# Reading an antibody interface on a zinc ribbon protein: a self-test

The target, a zinc ribbon domain-containing protein from Desulfobacterales: MEINFECKKCGSIFSSDVGIIKINEQTFRPDFEKPIICPECGIRTIDEVFLTELGQSQMTEATMDI

The starting antibody Fv, VH and then VL: VH: QVQLVQSGAEVKKPGSSVKVSCKASGGSLRLFIVSWVRQAPGQGLEWMGWIAPIFDKTNYAQKFQGRVIITADESSNTAYMELNSLKSEDTAVYYCAKKDLFAFLPRDPELLKESFIWGQGTMVTVSS VL: DIVLTQTPLSLPVSLGDQASISCRSSQSLVNSNGDIYLHWYLQKPGQSPKLLIYKVSTRISGVPDRFSGSGSGTDFTLKISRVEAEDLGVYFCSQEDEDFRYTFGAGTKLELK

Predicted structure:
Amino acid sequence: MEINFECKKCGSIFSSDVGIIKINEQTFRPDFEKPIICPECGIRTIDEVFLTELGQSQMTEATMDI
Amino acid sequence: QVQLVQSGAEVKKPGSSVKVSCKASGGSLRLFIVSWVRQAPGQGLEWMGWIAPIFDKTNYAQKFQGRVIITADESSNTAYMELNSLKSEDTAVYYCAKKDLFAFLPRDPELLKESFIWGQGTMVTVSS
Amino acid sequence: DIVLTQTPLSLPVSLGDQASISCRSSQSLVNSNGDIYLHWYLQKPGQSPKLLIYKVSTRISGVPDRFSGSGSGTDFTLKISRVEAEDLGVYFCSQEDEDFRYTFGAGTKLELK
Repeated sequence: MEINFECKKCGSIFSSDVGIIKINEQTFRPDFEKPIICPECGIRTIDEVFLTELGQSQMTEATMDI
Repeated sequence: QVQLVQSGAEVKKPGSSVKVSCKASGGSLRLFIVSWVRQAPGQGLEWMGWIAPIFDKTNYAQKFQGRVIITADESSNTAYMELNSLKSEDTAVYYCAKKDLFAFLPRDPELLKESFIWGQGTMVTVSS
Repeated sequence: DIVLTQTPLSLPVSLGDQASISCRSSQSLVNSNGDIYLHWYLQKPGQSPKLLIYKVSTRISGVPDRFSGSGSGTDFTLKISRVEAEDLGVYFCSQEDEDFRYTFGAGTKLELK
């Protein structure tokens, strides 16, 4: 699943294939199968990115049926 | 744009129960955390509990544990709060409020604003 | 349980004044991720509360830049640089913990002298 992000470090807007998306039942945070990769900064954690408007729509679609 | 529309005002006798509805439109209740918050006349805000419909999971404030039941019906896109064994001290405006499950992620101020929506409130008066 | 203490409870102002509202937490609000889920709400008469400031300092869309939030750990402040008539009402701080449980401050009524 491709999700559109904004890197908090460099500000780049990019899409990253995060693989299968699961939701942790204790924290309600997304768990990604594959790492988020910023083209400028490399691997980012979920706390090191923002979700863009497109990314929000992609995340909603990907998680609606879990 | 998500809206939360609550059921109308109610007048109840002590010892009875009330069930307030909160119907969502413009988004699926499944991806919300829906809280219930009350406000007695002239008083502050008091969190009662939440439901996360995606996991059918609830969490209640200790003060209301055993008296409050929060439910959700995904087919009608409606959350409910039932408060039992009513007392005059339960006279308040009852609000539902939603938070998007992933509200911590957006930077866009408009997306963030839309992640936190309150219903219009439901006045519940408990008097003999 | 986390207790949020707001001061003052009533803040009389003239239009154009600077206003400053304090919210103090009984314990640190820094969560396991280093985030601080301390928010500010405004409730105008006859309305439901509306979110103004998310996570200490982030203004919600439509909130004028005369509003600013700051603070760390246990001490937080909401400032209004020049109060306008539309700013009158009751301001609440709130915290959201890692189990998504909420507590609210008692509120600060911003009102004309």

Residues are numbered sequentially along each chain. Every structure and every binding outcome here is computed; nothing has been measured.

The site combines a strand surface (target Ile23, Phe28, Arg29, Pro30, Phe50, Leu51), a helical face (target Glu53, Gln56, Met59, Thr60, Thr63) and the C-terminal tail (target Met64 to Ile66). In the starting model, VH does most of the work. Its Ile33, Trp50, Ala52 and Phe55 surround target Phe28, while VH Arg30 reaches the tail. The long CDR-H3 runs across the strands towards the helix, where VH Arg107 forms a salt bridge with target Glu6. VL adds Phe100, against target Thr27 and Phe28.

Each trial changes the incumbent, the best design so far. Try to guess each result before reading the prediction.

## Trial 1: VH p.Leu101Ile

VH Leu101, in CDR-H3, packs against target Ile23 and Phe28. What happens when its branching changes but its size and greasy character do not?

Prediction: the substitution is predicted to improve binding, and it becomes part of the incumbent. Ile101 keeps Ile23 but gives up Phe28, while VH Arg30 now also packs on Met64. The contacts do not clearly explain the gain; a better fit of the branched side chain is one possible inference.

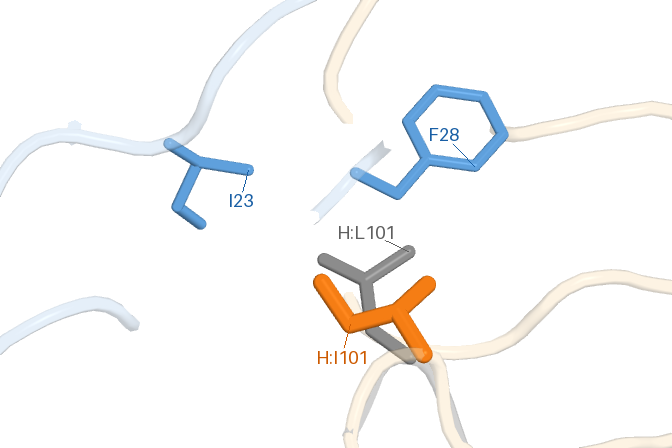
VH p.Leu101Ile with target Ile23 and Phe28; the old side chain is gray, the new one orange and the target blue. Dashes in these pictures mark polar contacts in a single prediction; the text counts only contacts that most of the models share.

## Trial 2: VH p.Arg30Ala

VH Arg30, in CDR-H1, uses its side chain to hydrogen-bond to the backbone of target Met64 and Ile66, and also packs on Met64. Can the interface spare it?

Prediction: the substitution is predicted to weaken binding by a large margin, so the incumbent stays. Ala30 has no steady contact with the target, and a new contact from VH Phe55 to Asn24 does not make up for that. The likely reason is that alanine is too short and nonpolar to replace the lost hydrogen bonds.

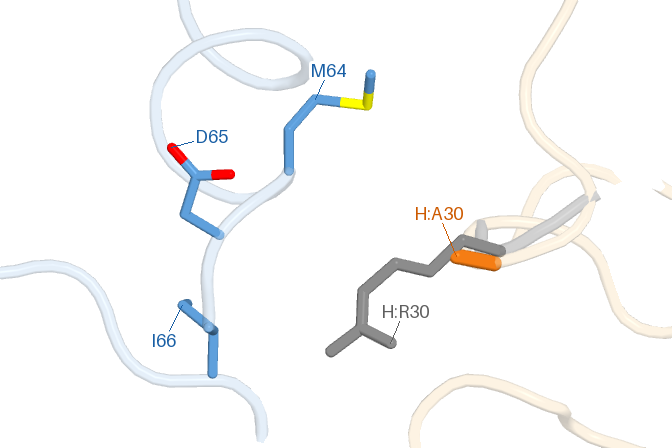
VH p.Arg30Ala with target Met64, Asp65 and Ile66.

## Trial 3: VH p.Ile101Trp

VH Ile101 touches target Ile23. Would a much larger aromatic side chain make more of this position?

Prediction: the modelled interaction gets far weaker, and the incumbent is kept. Trp101 actually gathers more contacts, on Ile23, Phe28, Met59 and Thr63. Meanwhile VH Ser28 and Arg30 lose their contacts with Met64, including a hydrogen bond. Tryptophan's bulk probably disturbs its surroundings, so a longer contact list is no guarantee of a better design.

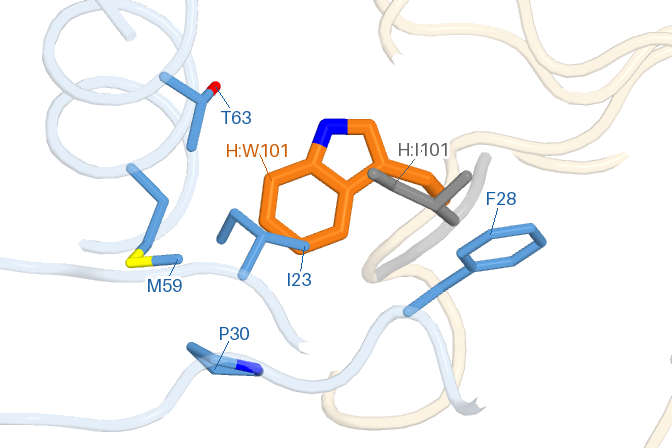
VH p.Ile101Trp with target Ile23, Phe28, Pro30, Met59 and Thr63.

## Trial 4: VH p.Arg30Met + p.Ala52Val + p.Ile101Leu + p.Phe104Ile

Here VH Arg30 holds the tail backbone, Ala52 packs on target Phe28, Ile101 on Ile23, and Phe104 on Arg29 and Pro30. Does a set of uncharged, hydrophobic replacements serve as well?

Prediction: the combination is predicted to destabilize the complex severely, and none of it is carried forward. Met30 has no steady contact, Leu101 moves to Phe28, and Ile104 keeps only Arg29. Val52 still packs on Phe28. Methionine cannot supply arginine's charged hydrogen-bonding group, which probably contributes, but the four effects cannot be separated.

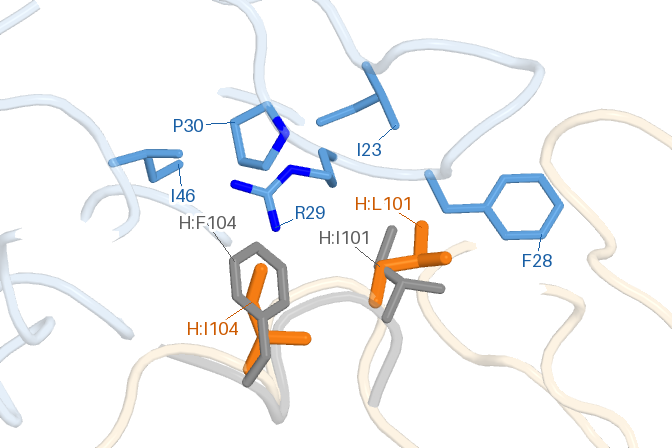
VH p.Phe104Ile and p.Ile101Leu with target Ile23, Phe28, Arg29, Pro30 and Ile46.

## Trial 5: VL p.Asn33Tyr

VL Asn33, in CDR-L1, sits at the edge of the site with only marginal contact to target Arg29 and Asp47. What might a large aromatic residue do there?

Prediction: binding is predicted to strengthen, and Tyr33 joins the incumbent. It now packs on Arg29. The larger side chain offers more surface for contact, a plausible source of the gain, though this trial alone cannot show which feature of tyrosine matters.

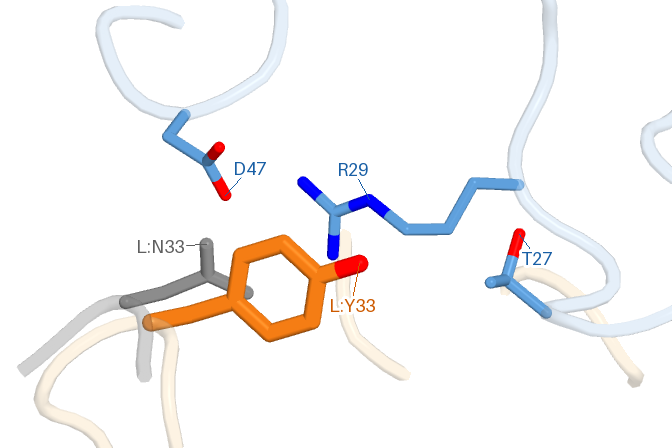
VL p.Asn33Tyr with target Thr27, Arg29 and Asp47.

## Trial 6: VH p.Ser28Thr + p.Phe104Gln + p.Leu105Phe + p.Pro106Leu

VH Ser28 packs on target Met64 and Phe104 on Arg29 and Pro30. VH Leu105 packs on Ile46 and Leu51 and pairs with Leu51 backbone to backbone; Pro106 has only slight contact with Phe50, Leu51 and Gln56. Does rearranging these together help?

Prediction: the set is predicted to stabilize the complex, and all four substitutions enter the incumbent. Gln104 hydrogen-bonds to Arg29. Phe105 covers Arg29, Pro30, Ile46 and Leu51 and retains the backbone pairing. Leu106 packs on Gln56, to which VH Asp100 now hydrogen-bonds, while Thr28 has little contact with Met64. Greater hydrophobic cover from Phe105 may help, but no single substitution can be credited.

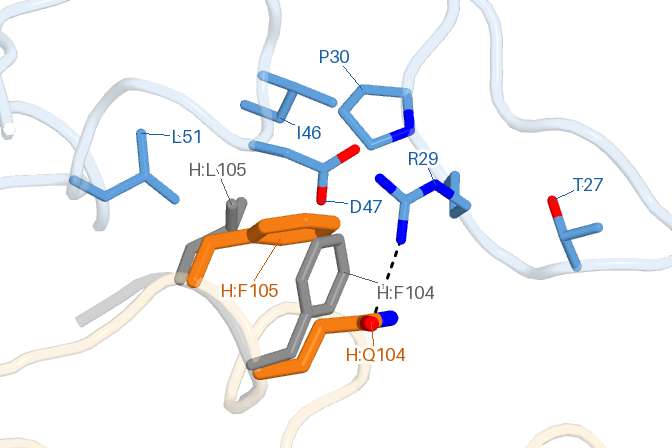
VH p.Leu105Phe and p.Phe104Gln with target Thr27, Arg29, Pro30, Ile46, Asp47 and Leu51.

## Trial 7: VH p.Arg30Lys

VH Arg30 still hydrogen-bonds to the backbone of target Met64 and Ile66. Is arginine itself required, or will another long, positive side chain do?

Prediction: binding is predicted to stay about the same, so the incumbent is unchanged. Lys30 makes both hydrogen bonds and packs on Met64. Its shared charge and reach probably account for the tolerance.

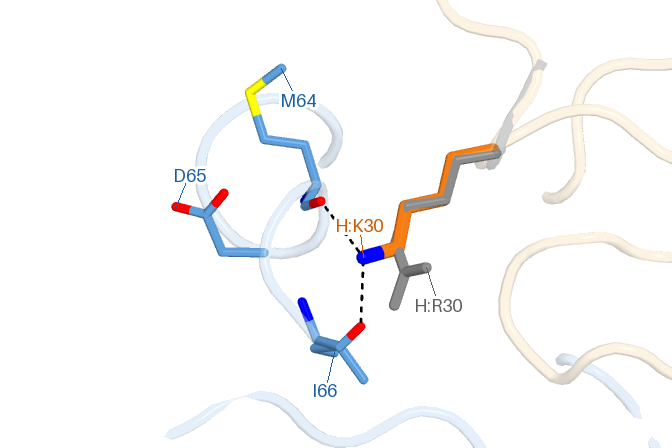
VH p.Arg30Lys with target Met64, Asp65 and Ile66.

## Trial 8: VH p.Leu111Phe

VH Leu111, late in CDR-H3, packs on target Glu53. Does an aromatic ring improve this contact?

Prediction: the substitution is predicted to impair binding, and the incumbent stands. Phe111 still packs on Glu53, so the listed contacts do not explain the loss. The ring's extra bulk may fit poorly here.

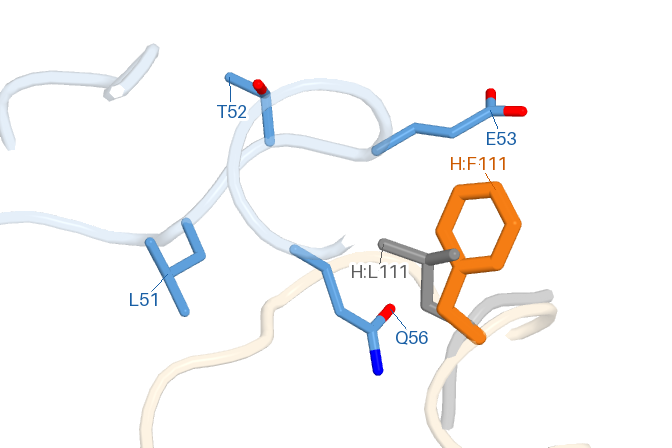
VH p.Leu111Phe with target Leu51, Thr52, Glu53 and Gln56.

## Trial 9: VL p.Tyr33Phe

VL Tyr33 packs on target Arg29. Does its hydroxyl group matter?

Prediction: the modelled interaction is essentially unchanged, and Tyr33 remains. Phe33 makes the same contact, which suggests that the hydroxyl adds little.

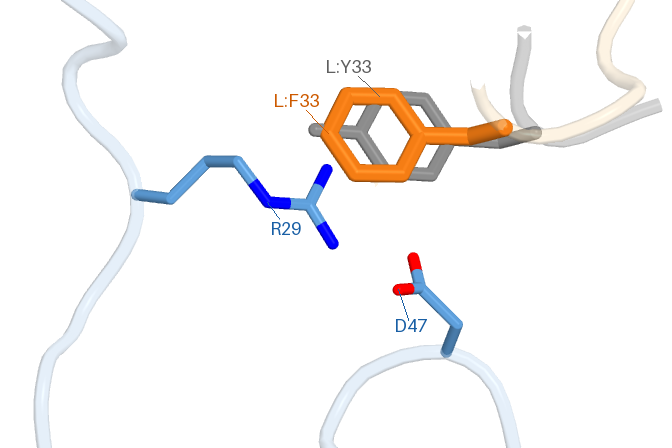
VL p.Tyr33Phe with target Arg29 and Asp47.

## Trial 10: VH p.Ala52Ser

VH Ala52, in CDR-H2, packs on target Phe28. Will a small polar side chain be accepted against this aromatic residue?

Prediction: little change in binding is predicted, and the incumbent keeps Ala52. Ser52 still packs on Phe28, although VH Lys57 no longer does. Serine is only slightly larger than alanine, which probably explains the tolerance.

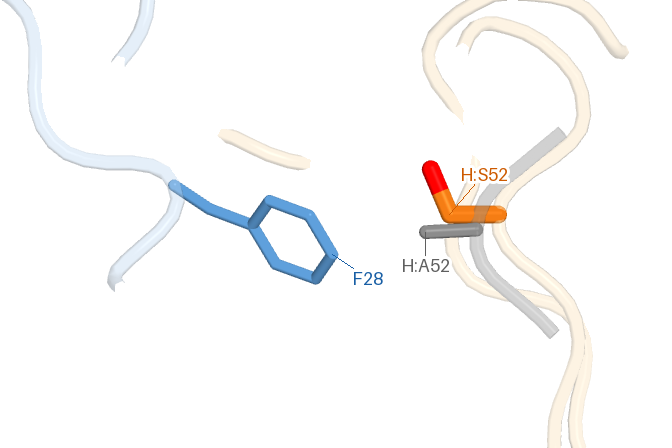
VH p.Ala52Ser with target Phe28.

## Trial 11: VH p.Trp50Tyr + p.Ala52Leu + p.Leu106Gly + p.Ser115Leu

VH Trp50 and Ala52 pack on target Phe28, Leu106 packs on Gln56, and Ser115 lies close to Gln56 with little contact. Can all four change at once?

Prediction: the combination is predicted to weaken binding drastically, and it is set aside. Tyr50 and Leu52 still reach Phe28, but Gly106 has only marginal contact and Leu115 none that is steady. Hydrogen bonds from VH Lys57 to Gln26 and from Asp100 to Gln56 disappear. Glycine's missing side chain may contribute, but the cause cannot be assigned to one position.

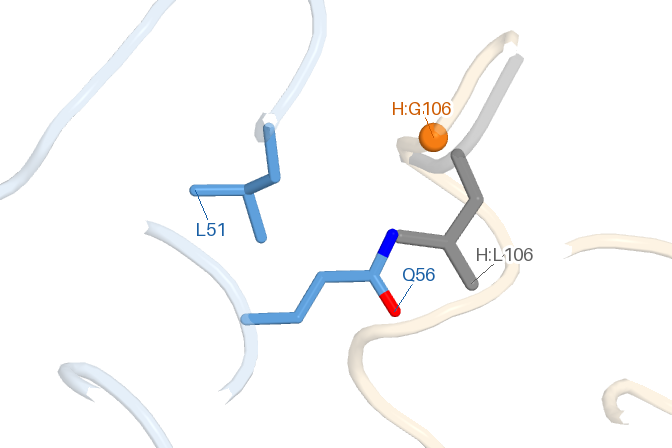
VH p.Leu106Gly with target Leu51 and Gln56.

## Trial 12: VL p.Phe100Tyr

VL Phe100, in CDR-L3, packs on target Thr27 and Phe28. What does an added hydroxyl bring?

Prediction: binding is predicted to hold level, with no change to the incumbent. Tyr100 packs on Phe28 and its side chain hydrogen-bonds to the backbone of Thr27. The aromatic ring is retained, and the extra polar contact appears to bring no net benefit.

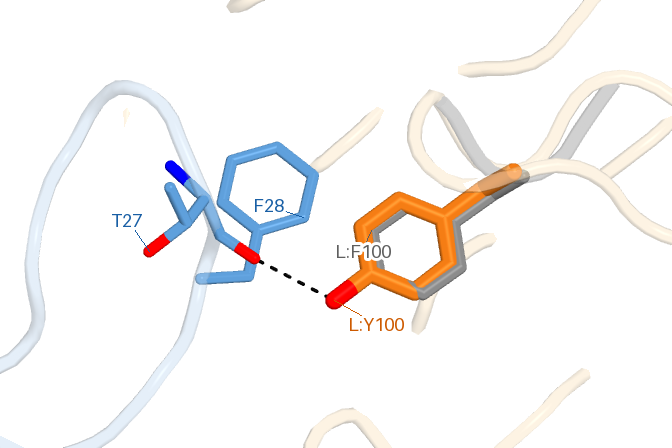
VL p.Phe100Tyr with target Thr27 and Phe28.

## Trial 13: VH p.Ile33Phe + p.Phe55Leu + p.Arg107Tyr + p.Leu111Tyr

VH Ile33 packs on target Phe28; Phe55 on Ile23, Glu25 and Phe28; and Leu111 on Glu53. VH Arg107 forms a salt bridge with Glu6 and packs on Phe50. How does the interface take these four swaps?

Prediction: the complex is predicted to be strongly destabilized, and the incumbent remains. Phe33 keeps Phe28, Leu55 loses Ile23, and Tyr107 keeps Phe50 without the salt bridge. Tyr111 adds a hydrogen bond to Glu53, but those from VH Lys57 to Gln26 and Gln104 to Arg29 are lost. Removing the positive charge at 107 may matter, though the grouping leaves this unresolved.

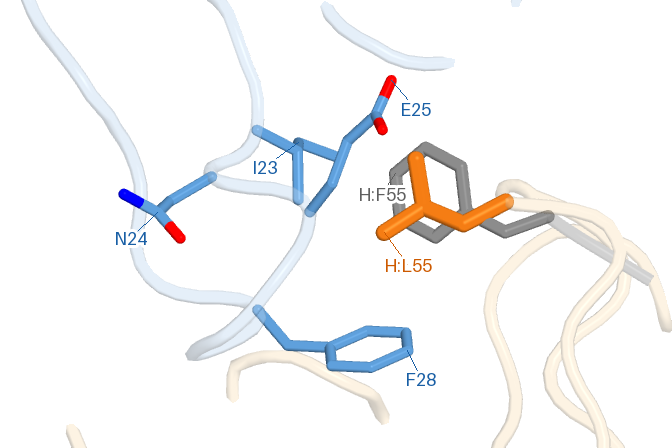
VH p.Phe55Leu with target Ile23, Asn24, Glu25 and Phe28.

## Trial 14: VL p.Tyr33Leu

VL Tyr33 rests on target Arg29. Is an aromatic ring needed at all?

Prediction: no real difference in binding is predicted, and Tyr33 stays. Leu33 has only slight contact with Arg29 and Asp47, so neither aromaticity nor close packing on Arg29 seems essential. The contacts leave the earlier gain over asparagine only partly explained.

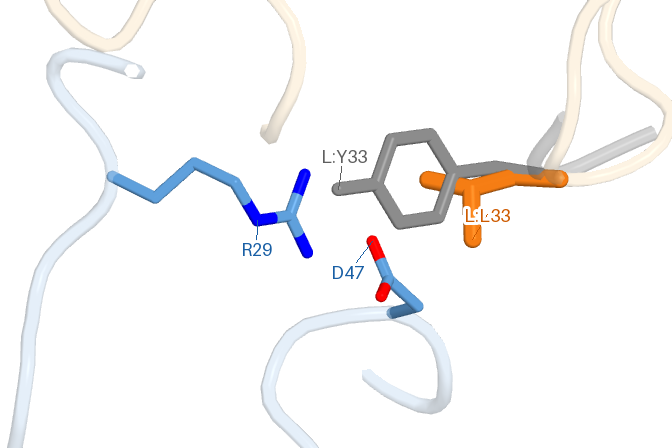
VL p.Tyr33Leu with target Arg29 and Asp47.

## Trial 15: VL p.Tyr33His

The same VL Tyr33, packed on target Arg29, now gives way to a smaller, more polar ring. Does the position notice?

Prediction: the modelled interaction is about as strong as before, and the incumbent is retained. His33 also packs on Arg29, another sign that this edge position is permissive.

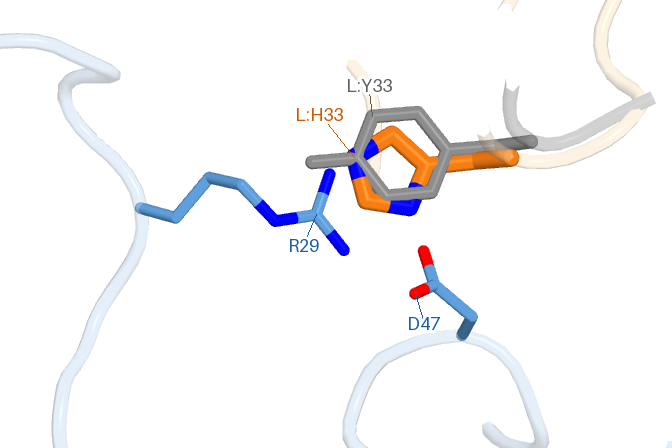
VL p.Tyr33His with target Arg29 and Asp47.

## Trial 16: VH p.Arg107Lys

VH Arg107 forms a salt bridge with target Glu6 and packs on Phe50. Can lysine take over?

Prediction: binding is predicted to be nearly unaffected, and Arg107 stays in place. Lys107 keeps both contacts, consistent with a need for positive charge opposite Glu6.

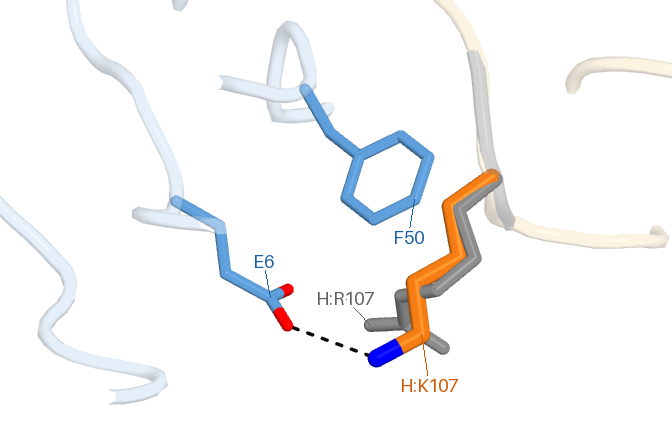
VH p.Arg107Lys with target Glu6 and Phe50.

## Trial 17: VH p.Leu111Thr

VH Leu111 packs on target Glu53. What follows from a smaller, more polar side chain?

Prediction: binding is predicted to remain about equal, so the incumbent does not change. Thr111 packs on Gln56 instead of Glu53. A compact side chain appears acceptable here even when its partner changes.

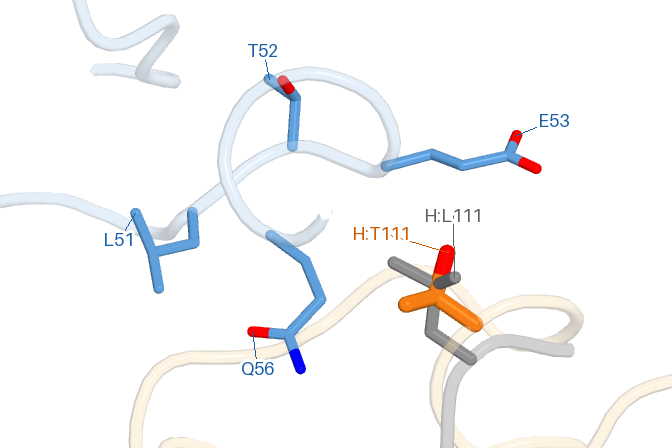
VH p.Leu111Thr with target Leu51, Thr52, Glu53 and Gln56.

## The best design

The overall best is the incumbent established in trial 6, predicted to bind far better than the start. It carries VH p.Ser28Thr + p.Leu101Ile + p.Phe104Gln + p.Leu105Phe + p.Pro106Leu and VL p.Asn33Tyr.

The final sequences, VH and then VL: VH: QVQLVQSGAEVKKPGSSVKVSCKASGGTLRLFIVSWVRQAPGQGLEWMGWIAPIFDKTNYAQKFQGRVIITADESSNTAYMELNSLKSEDTAVYYCAKKDIFAQFLRDPELLKESFIWGQGTMVTVSS VL: DIVLTQTPLSLPVSLGDQASISCRSSQSLVNSYGDIYLHWYLQKPGQSPKLLIYKVSTRISGVPDRFSGSGSGTDFTLKISRVEAEDLGVYFCSQEDEDFRYTFGAGTKLELK

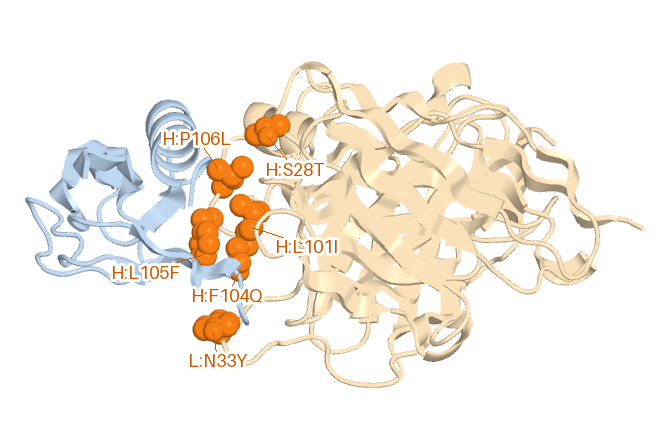
The whole final complex, with the target pale blue, the binder pale orange and the side chains that differ from the start shown as orange spheres.

## What this target wants from a binder

The predictions favor a long, positive side chain at VH 30 to hold the backbone of the target's tail: arginine and lysine do equally well, while alanine is far worse. VH 107, facing target Glu6, likewise accepts either positive residue; losing that charge was tried only within a failing group.

Around target Phe28, the best design keeps VH Ile33, Trp50 and Phe55, though none was tested alone. VH 52 tolerates alanine or serine, while larger residues appeared only in losing combinations. VL 100 works with phenylalanine or tyrosine. At VH 101, isoleucine is favored over leucine, and tryptophan is best avoided.

Across target Arg29 to Leu51 and on to Gln56, the predictions support Gln104, Phe105 and Leu106 in VH as a set, with their separate shares unknown. VH 111 suits leucine or threonine better than phenylalanine. VL 33 is forgiving: tyrosine, phenylalanine, leucine and histidine are level, all in a background that improved when asparagine was replaced.

One question stays open. VH Asp108 sits near target Glu53, a pairing of like charges that no trial tests.